The surface to be bound on this N-acetyltransferase domain-containing protein from Burkholderiaceae posed a problem of mixed chemistry. Aspartates, glutamines and an arginine lay among leucines and phenylalanines, so an antibody Fv had to cover nonpolar patches while accommodating the charges beside them. All structures and binding effects described here were computed, and none was tested by experiment.

Target sequence: MGVRDIGAFYDVRFSVRENRIHPHQVDLLDRDLVVRQIEQGGGWLCETNGETVGVCLPVFADKPFIAALFVRPAWHARHIGRELLARAVDWLRQQGARSVTLVTDPGSRADGFYQHLGWRRGELDEYGCQIVFTLDLT

Starting Fv: VH: EVQLQQSGPELVKPGASVKISCKTSGYTSKNYKMYWVKQSLGKSLEWIGGNDVGTGKITYKQFFKGKATLTVDKSSSTAYMELRSLTSEDSAVYYCARSRSIYYSAMEFWGQGTSVTVSS VL: DIVMTQSQKFMSTSVGDRVSVTCKSSQNVAYQLAWYQQKPGQSPKALIYSAKNRASGVPDHFTGSGSGTDFTLTISNVQSADLAEYFCQQYDSTPHTFGGGTKLEIK

Structure prediction before any mutation:
């Protein structure tokens, strides 16, 4: 994924109704900040017939995390999300991450998805909005 | 591009208070962590405290509890630190420094510093 | 409070050399460590965050490495403009303590 893919990134992100942006997360939509996250590297997209159908954006920050994992609803249940996530996590491991976190709305499709993949389901985040999942890489 | 502009030098008497401002200009995240740092002449940097503008949480180094008060005016993108009951030991350069966003705690942007001199 | 130790307070080098500035923490801080540069008469400037990531606009001859308790800032191909004091800082737990600094002189 490169900076020129940012339009496709937003297209896929807004095609999904789950995990809407909460007020404290407005920076996840800020173009300049998303560009910086993409420029770190490690972002992946999946294309089919010239159309982007899935995206994953890892961020190496204080606590390494997955900023976005979205797959168009028509393409669910085809392992696209699992493959994108695995590649993003591998990149974070290469950067030296010893664990990875992400957040999702309680009871969402993603809530079950991450549990199935062996991520540890934690408590609500410090804003009381989303469940924190952790994957240990050690 | 992103700049932190601090208020000018302060010369004050013992027992007085000062309020230092730190205005962010340029395009950047509106949710971030603002920190304040003390540097006495020829000395290392000392962390005073931090204000997480996203959560509203404020944390102080123990020594500075009761000495410093951190506030933020989001509408003007200006952070403040008030130092009270000043003594000669408070004479220093004070920096504001901020993170790029709530996801980072590293002090990526620094103000130019505000010299505070407490006359004996 | 976590103590950050920079054992060398002064280092002297020549243009083109490679130098390493070390920093040790009294506790494991994982990769939550930054390096700052302070040139004479100036405010500090961020060089490295997350132990190894260069801040925006920082030349690639600055390299951060290490994790846990032992950290190194490496300056390869030293330039005259690298005359400065270098500070490490942990931000794993409050207060976010700084090292005592290492002054780099260029011959």
């Amino acid at each position: 994924m490169g900076v020129r893919d940012i339009g496709a990134f937003y297209d896929v992100r807004f095609s999904v109704r789950e995990n809407r942006i909460h007020p404290h997360q407005v920076d996840l939509l800020d173009r300049d900040l998303v560009v910086r996250q993409i420029e770190q590297g490690g972002g992946w997209l999946c294309e089919t017939n010239g159309e982007t159908v899935g995206v994953c954006l890892p961020v190496f920050a204080d606590k390494p995390f997955i900023a976005a994992l979205f797959v168009r609803p028509a393409w669910h249940a085809r392992h696209i999300g699992r493959e994108l996530l695995a590649r993003a996590v591998d990149w974070l491991r290469q950067q030296g991450a010893r664990s990875v976190t992400l957040v999702t709305d309680p009871g969402s499709r993603a809530d079950g998805f991450y549990q199935h993949l062996g991520w540890r389901r934690g408590e609500l985040d410090e804003y009381g909005c989303q469940i924190v999942f952790t994957l240990d890489l050690t | 591009e992103v700049q932190l502009q601090q208020s000018g030098p302060e010369l004050v008497k013992p027992g007085a208070s000062v309020k230092i401002s730190c205005k962010t200009s340029g395009y950047t995240s509106k949710n971030y962590k603002m920190y304040w740092v003390k540097q006495s002449l020829g000395k290392s940097l000392e962390w005073i405290g931090g204000n997480d503008v996203g959560t509203g949480k404020i944390t102080y180094k123990q020594f500075f509890k009761g000495k410093a008060t951190l506030t933020v005016d989001k509408s003007s993108s200006t952070a403040y630190m008030e130092l009270r009951s000043l003594t000669s030991e408070d004479s220093a350069v004070y920096y504001c420094a901020r993170s790029r966003s709530i996801y980072y705690s590293a002090m990526e942007f620094w103000g130019q510093g505000t010299s505070v001199t407490v006359s004996s | 409070d976590i103590v950050m130790t920079q054992s060398q307070k002064f280092m002297s080098t020549s243009v083109g050399d490679r130098v390493s500035v070390t920093c040790k923490s009294s506790q494991n801080v994982a990769y939550q460590l930054a390096w700052y540069q302070q040139k004479p008469g100036q405010s500090p400037k961020a060089l490295i965050y997350s132990a190894k990531n260069r801040a925006s606009g920082v030349p690639d001859h600055f390299t951060g490495s290490g994790s846990g308790t032992d950290f190194t800032l490496t300056i390869s191909n030293v330039q005259s403009a690298d005359l400065a004091e270098y500070f490490c800082q942990q931000y794993d737990s409050t207060p976010h303590t700084f090292g005592g600094g290492t002054k780099l002189e260029i011959k």

Numbering is sequential along each chain. The prefixes H: and L: mark the binder's heavy and light chains, and unprefixed residues belong to the target. In the starting model, CDR-H3 spanned the site, with H:Glu108 forming a salt bridge to Arg36, H:Tyr103 lying against Leu28 and Phe65, and H:Ser105 bonding to Asp62. Each step was made on the incumbent, the best design up to that point.

The first step changed H:isoleucine 102 to proline in CDR-H3. With this substitution present, the binder's hold on the target was predicted to loosen. The isoleucine had only grazed His24 and Tyr127, and the variant gave no reliable pose. Proline restricts the backbone, so it may have distorted a loop whose next residue, H:Tyr103, made a main-chain hydrogen bond with Asp62.

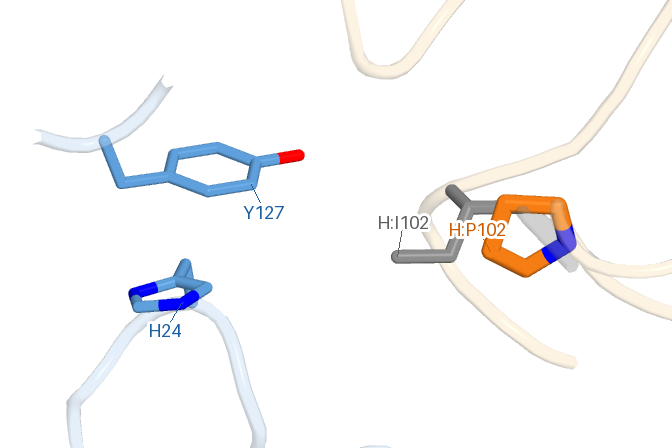
H:isoleucine 102 to proline beside target His24 and Tyr127, with the old side chain gray, the new one orange and target residues blue. Dashes in these pictures mark polar contacts in a single prediction; the discussion ignores those that don't recur across predictions.

For the variant changing H:serine 105 to arginine, also in CDR-H3, predicted binding deteriorated sharply. The serine had hydrogen-bonded to Asp62 through both backbone and side chain, whereas the arginine variant could not be placed with confidence. An opposite charge might seem to suit an aspartate, but this position probably lacked room for so long a side chain.

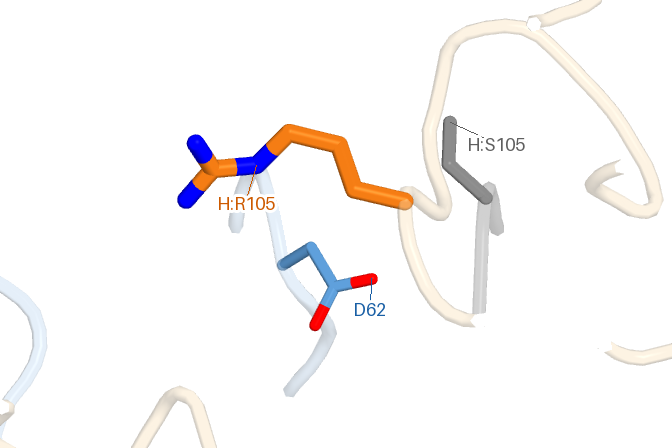
H:serine 105 to arginine, shown with target Asp62.

With L:serine 50 changed to aspartate in CDR-L2, modeled recognition of the target was far poorer than in the incumbent. The serine had made only marginal contact with Phe60, and no dependable pose emerged after the change. A carboxylate next to that ring and near Asp62 would plausibly suffer both loss of water and repulsion.

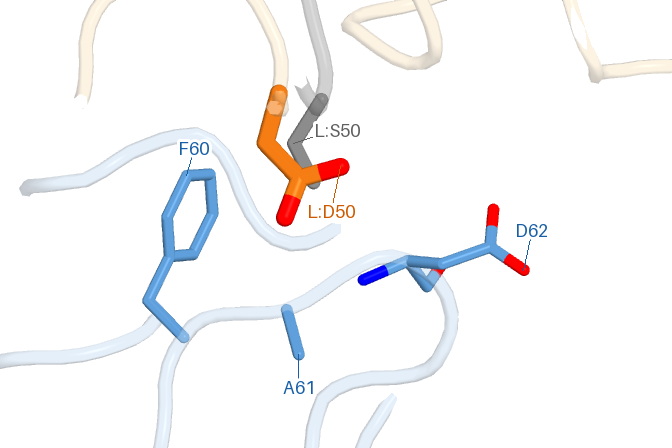
L:serine 50 to aspartate, shown with target Phe60, Ala61 and Asp62.

The next step paired H:serine 29 to arginine in CDR-H1 with L:tyrosine 49 to glutamate in the framework. According to the model, the pair likely diminished binding. The serine had hydrogen-bonded to Asp27, and the tyrosine had lightly brushed Arg36 and Gln40. Each new charge had a potential partner nearby, yet the variant had no trustworthy pose, and the loss could not be assigned to either substitution.

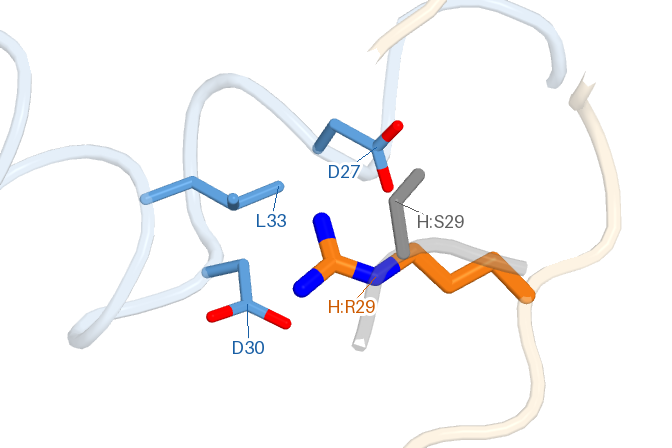
H:serine 29 to arginine laid onto the earlier design's pose, with target Asp27, Asp30 and Leu33.

When H:arginine 100 to phenylalanine in CDR-H3 was combined with L:threonine 94 to tyrosine in CDR-L3, the binder's grip was expected to stay about the same. The arginine had rested against Leu33 and Arg36, putting like charges close together. Phenylalanine kept that packing without the charge and added Asp32, while position L:94 made no lasting contact in either form. H:Tyr103 also reached Leu33, and the CDR-H1 backbone bonded to Asp27. These apparent gains did not explain the flat result, and the starting design remained the incumbent.

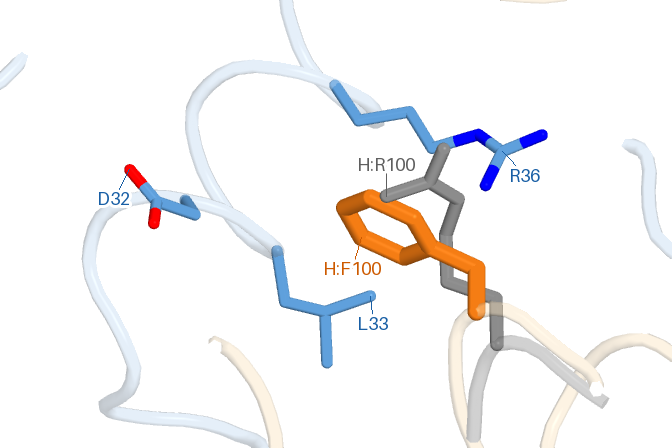
H:arginine 100 to phenylalanine, shown with target Asp32, Leu33 and Arg36.

For the variant changing L:glutamine 32 to leucine in CDR-L1, predicted binding improved. The glutamine had hydrogen-bonded to the backbone of Asp62, whereas leucine packed against that residue. Neighboring L:Tyr31 gained a bond to the Ala61 backbone, although H:Tyr103 left Leu28 and L:Lys52 lost a bond to Gln95. A compact nonpolar side chain may have fitted this loop better than a flexible amide that was costly to strip of water. The variant became the incumbent.

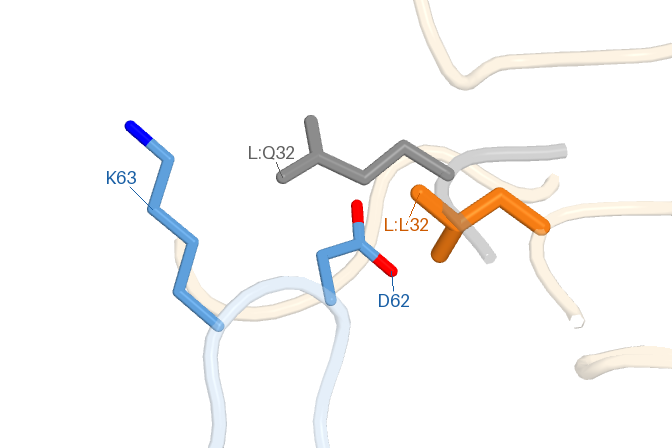
L:glutamine 32 to leucine, shown with target Asp62 and Lys63.

In the variant carrying H:asparagine 31 to glycine in CDR-H1 and H:tyrosine 103 to phenylalanine in CDR-H3, computed recognition was poorer than in the incumbent. The pose shifted, and the asparagine's hydrogen bond to Asp27 gave way to a glycine backbone bond to Tyr127. The ring at H:103 stayed on Phe65, but its main-chain partner moved from Asp62 to Lys63. L:Tyr31 lost its bonds to the Ala61 and Asp62 backbone. This slip along the target loop probably outweighed the separation of H:Arg100 from Arg36, though neither substitution could be singled out.

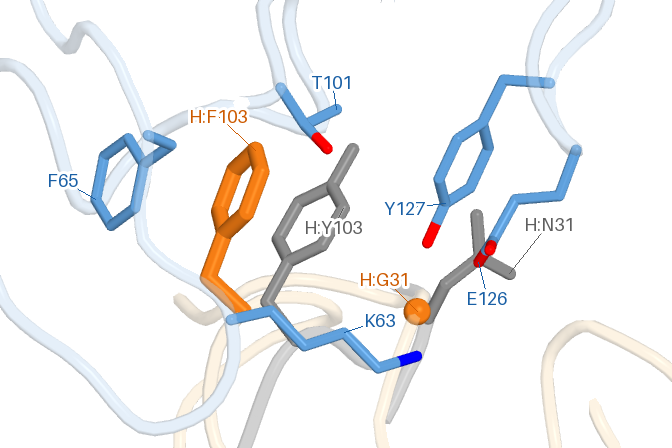
H:tyrosine 103 to phenylalanine and H:asparagine 31 to glycine, with the old binder laid onto the new pose and target Lys63, Phe65, Thr101, Glu126 and Tyr127 drawn.

Changing H:serine 105 to proline likely diminished binding, by the model's estimate. Proline has neither a hydroxyl nor a backbone NH, and it merely leaned on Asp62 where serine had bonded. L:Ser50 and L:Tyr91 picked up hydrogen bonds to that aspartate, while L:Tyr31 lost its bond to the Asp62 backbone. Together with the arginine result, this suggested a position suited to a small hydrogen-bond donor.

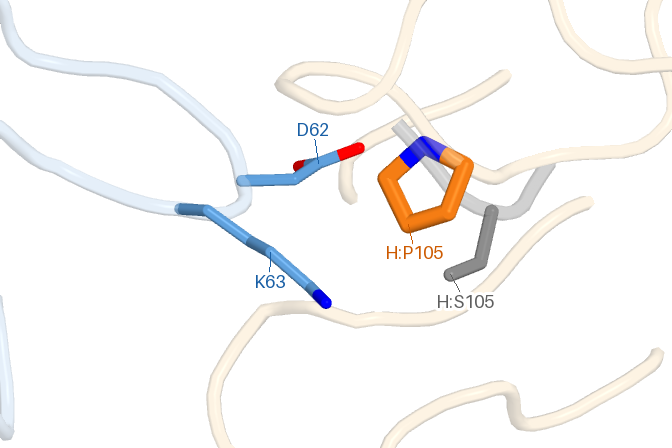
H:serine 105 to proline, with the old binder laid onto the new pose and target Asp62 and Lys63 drawn.

With H:asparagine 31 changed to tyrosine, the predicted hold was about as firm as before. The hydrogen bond to Asp27 was exchanged for ring packing against Pro23, His24 and Tyr127, and L:Tyr31 lost contact with Gly96. The new packing seemed to repay the losses and no more, so the incumbent stood.

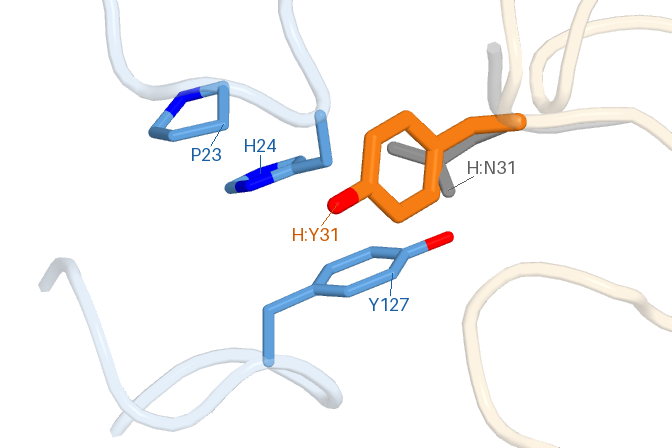
H:asparagine 31 to tyrosine, with the old binder laid onto the new pose and target Pro23, His24 and Tyr127 drawn.

For H:tyrosine 27 to asparagine in CDR-H1, modeled binding persisted essentially unchanged. In the incumbent the tyrosine only skimmed Asp30 and Asp32, and the asparagine kept a faint contact with Asp32. There was apparently little to lose at this edge, and the substitution was not retained.

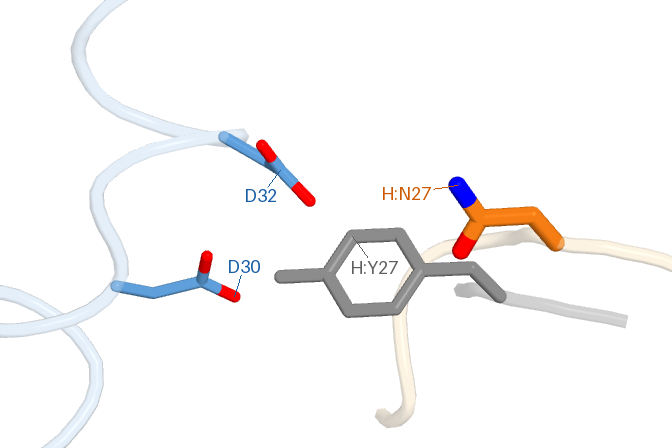
H:tyrosine 27 to asparagine, shown with target Asp30 and Asp32.

In the variant combining H:arginine 100 to phenylalanine with L:asparagine 53 to phenylalanine in CDR-L2, predicted recognition improved over the incumbent. The heavy-chain ring again covered Asp32, Leu33 and Arg36 and removed the like-charge pairing. The light-chain ring reached Gln40 and Phe60, where asparagine had made no consistent contact. H:Tyr103 settled onto Leu28 and Leu33, and H:Tyr104 onto Arg36, while L:Tyr31 lost its Ala61 bond and Gly96 contact. Since H:Phe100 had brought no gain in its earlier pairing, L:Phe53 may have mattered more, but the backgrounds differed and neither was tried alone. Both passed into the new incumbent.

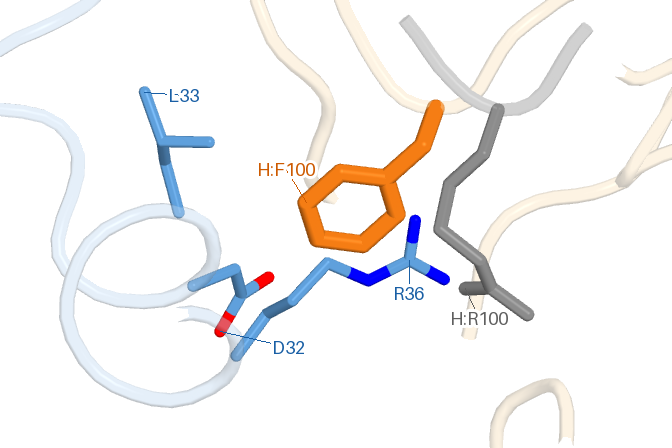
H:arginine 100 to phenylalanine, shown with target Asp32, Leu33 and Arg36.

Changing H:tyrosine 103 to phenylalanine together with L:tyrosine 49 to leucine had little computed effect on binding. The phenylalanine preserved the main-chain bond with Asp62 and the packing on Leu28, Leu33 and Phe65, and it added Asp27. The leucine gave up the tyrosine's hydrogen bond to Gln40 and most of its contact with Arg36. The hydroxyl at H:103 thus looked dispensable here, although opposing effects could have canceled. Neither substitution was kept.

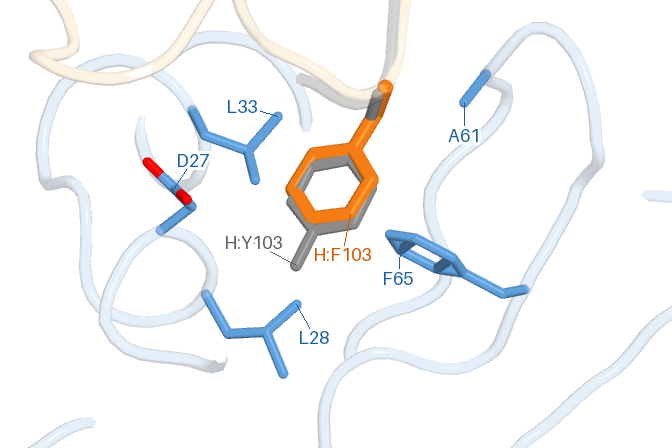
H:tyrosine 103 to phenylalanine, shown with target Asp27, Leu28, Leu33, Ala61 and Phe65.

Once L:tyrosine 91 was changed to serine in CDR-L3, the binder was expected to hold about as well as the incumbent. The ring's packing on Asp62 disappeared, along with some CDR-H3 contacts to Asp32, Leu33 and Arg36. The contacts did not explain why this cost so little, and the incumbent stayed in place.

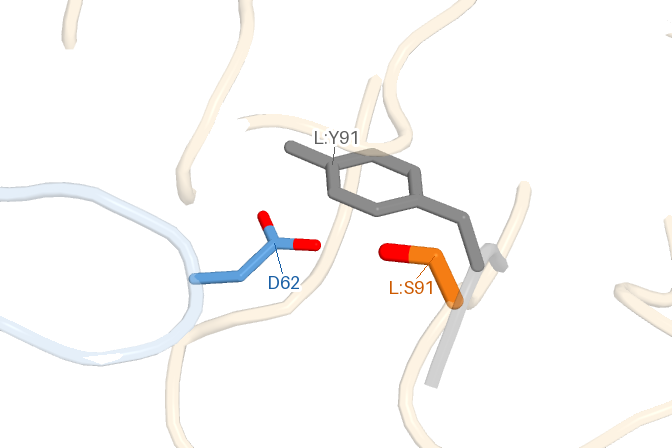
L:tyrosine 91 to serine, shown with target Asp62.

For the variant with H:phenylalanine 100 to histidine and L:tyrosine 31 to asparagine, predicted binding remained much the same. Histidine lost Asp32 but stayed against Leu33 and Arg36, and it hydrogen-bonded to the latter. Asparagine kept Phe60 while giving up Pro64 and the bond to the Asp62 backbone. New bonds from L:Tyr49 to Arg36 and from L:Lys52 to the Gln95 backbone may have compensated. The pair was not carried forward.

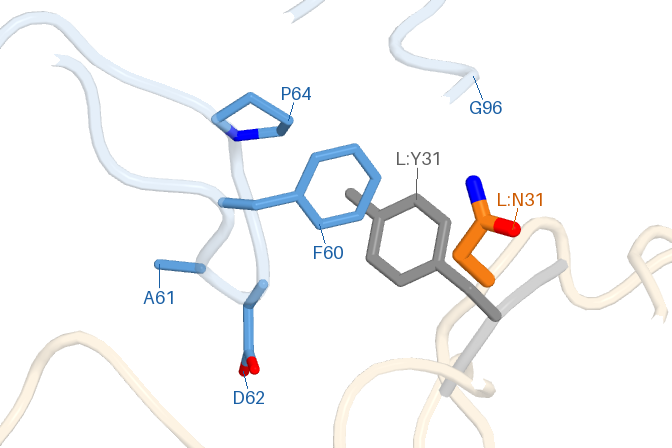
L:tyrosine 31 to asparagine, shown with target Phe60, Ala61, Asp62, Pro64 and Gly96.

Another step combined H:tyrosine 27 to aspartate, H:phenylalanine 100 to arginine and L:serine 50 to tyrosine. Modeled recognition was far poorer than in the incumbent. H:Tyr27 had by now been bonding to Asp30 and packing on it and Asp32, and the aspartate lost these contacts, perhaps through repulsion. Arginine brought positive charge back beside Arg36. L:Tyr50 extended the serine's Phe60 contact to Ala61 and Asp62 and hydrogen-bonded to the latter, but H:Tyr103 left Leu33, H:Tyr104 left Arg36, and L:Tyr49 lost Gln40. Like charges and crowding were both plausible causes and could not be separated.

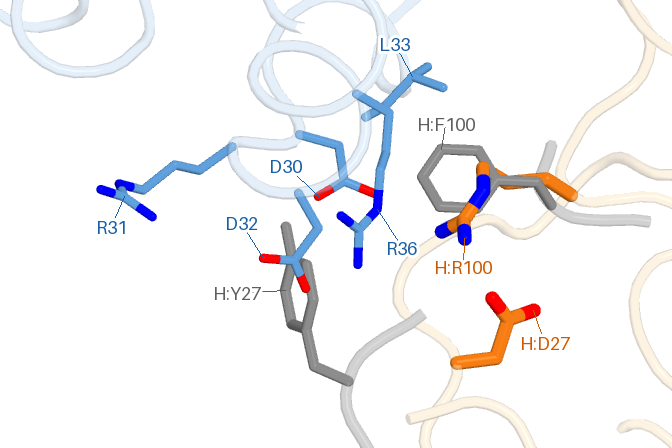
H:phenylalanine 100 to arginine and H:tyrosine 27 to aspartate, shown with target Asp30, Arg31, Asp32, Leu33 and Arg36.

The following step joined H:serine 29 to arginine, H:valine 53 to threonine in CDR-H2 and L:alanine 51 to glycine in CDR-L2. From what the model showed, the set likely enhanced binding. None of the new residues touched the target consistently, and the serine's hydrogen bond, now to Asp30, was lost. However, H:Lys30 gained a salt bridge to Asp30, and H:Ile102 and H:Tyr103 packed on Asp27. The benefit was presumably indirect, through loop positioning, and could not be credited to one substitution. H:Arg29 was evidently tolerable here despite its earlier result alongside L:Glu49. The whole set was kept.

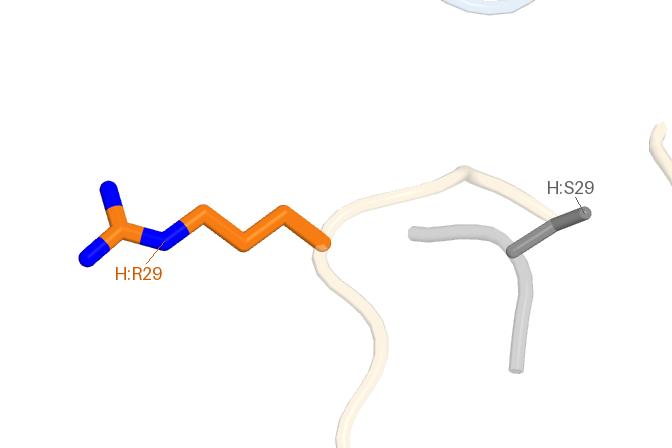
H:serine 29 to arginine, with the old binder laid onto the new pose and no target residue close enough to be drawn.

This variant was the best overall, with a confidently modeled interface and predicted binding far better than at the start. It differed from the starting Fv by H:Arg29, H:Thr53, H:Phe100, L:Leu32, L:Gly51 and L:Phe53.

Final Fv: VH: EVQLQQSGPELVKPGASVKISCKTSGYTRKNYKMYWVKQSLGKSLEWIGGNDTGTGKITYKQFFKGKATLTVDKSSSTAYMELRSLTSEDSAVYYCARSFSIYYSAMEFWGQGTSVTVSS VL: DIVMTQSQKFMSTSVGDRVSVTCKSSQNVAYLLAWYQQKPGQSPKALIYSGKFRASGVPDHFTGSGSGTDFTLTISNVQSADLAEYFCQQYDSTPHTFGGGTKLEIK

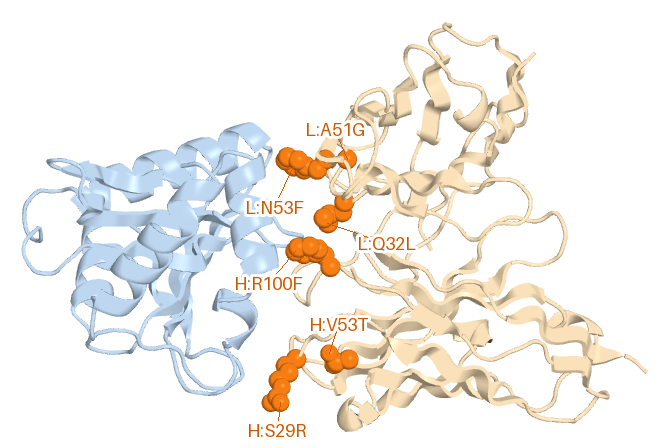
The whole final complex, with the target pale blue, the binder pale orange and side chains that differ from the start as orange spheres.

Taken together, the predictions favored a binder anchored on the loop around Asp62, with a small donor such as serine at H:105, leucine packing from L:32, and a main-chain bond from H:103. They favored aromatic cover over the nonpolar patches, with H:103 on Leu28, Leu33 and Phe65, an uncharged ring at H:100 against Leu33 and Arg36, and L:Phe53 on Gln40 and Phe60, though the last two were supported only jointly. In the best model, H:Glu108 paired with Arg36 and H:Lys30 with Asp30 and Asp32. Positions H:31 and L:91 tolerated quite different side chains. The predictions argued against proline at H:102 or H:105, arginine at H:105 and aspartate at L:50, and less certainly against bulk at L:50 or like charges facing Arg36 and the Asp30 and Asp32 patch.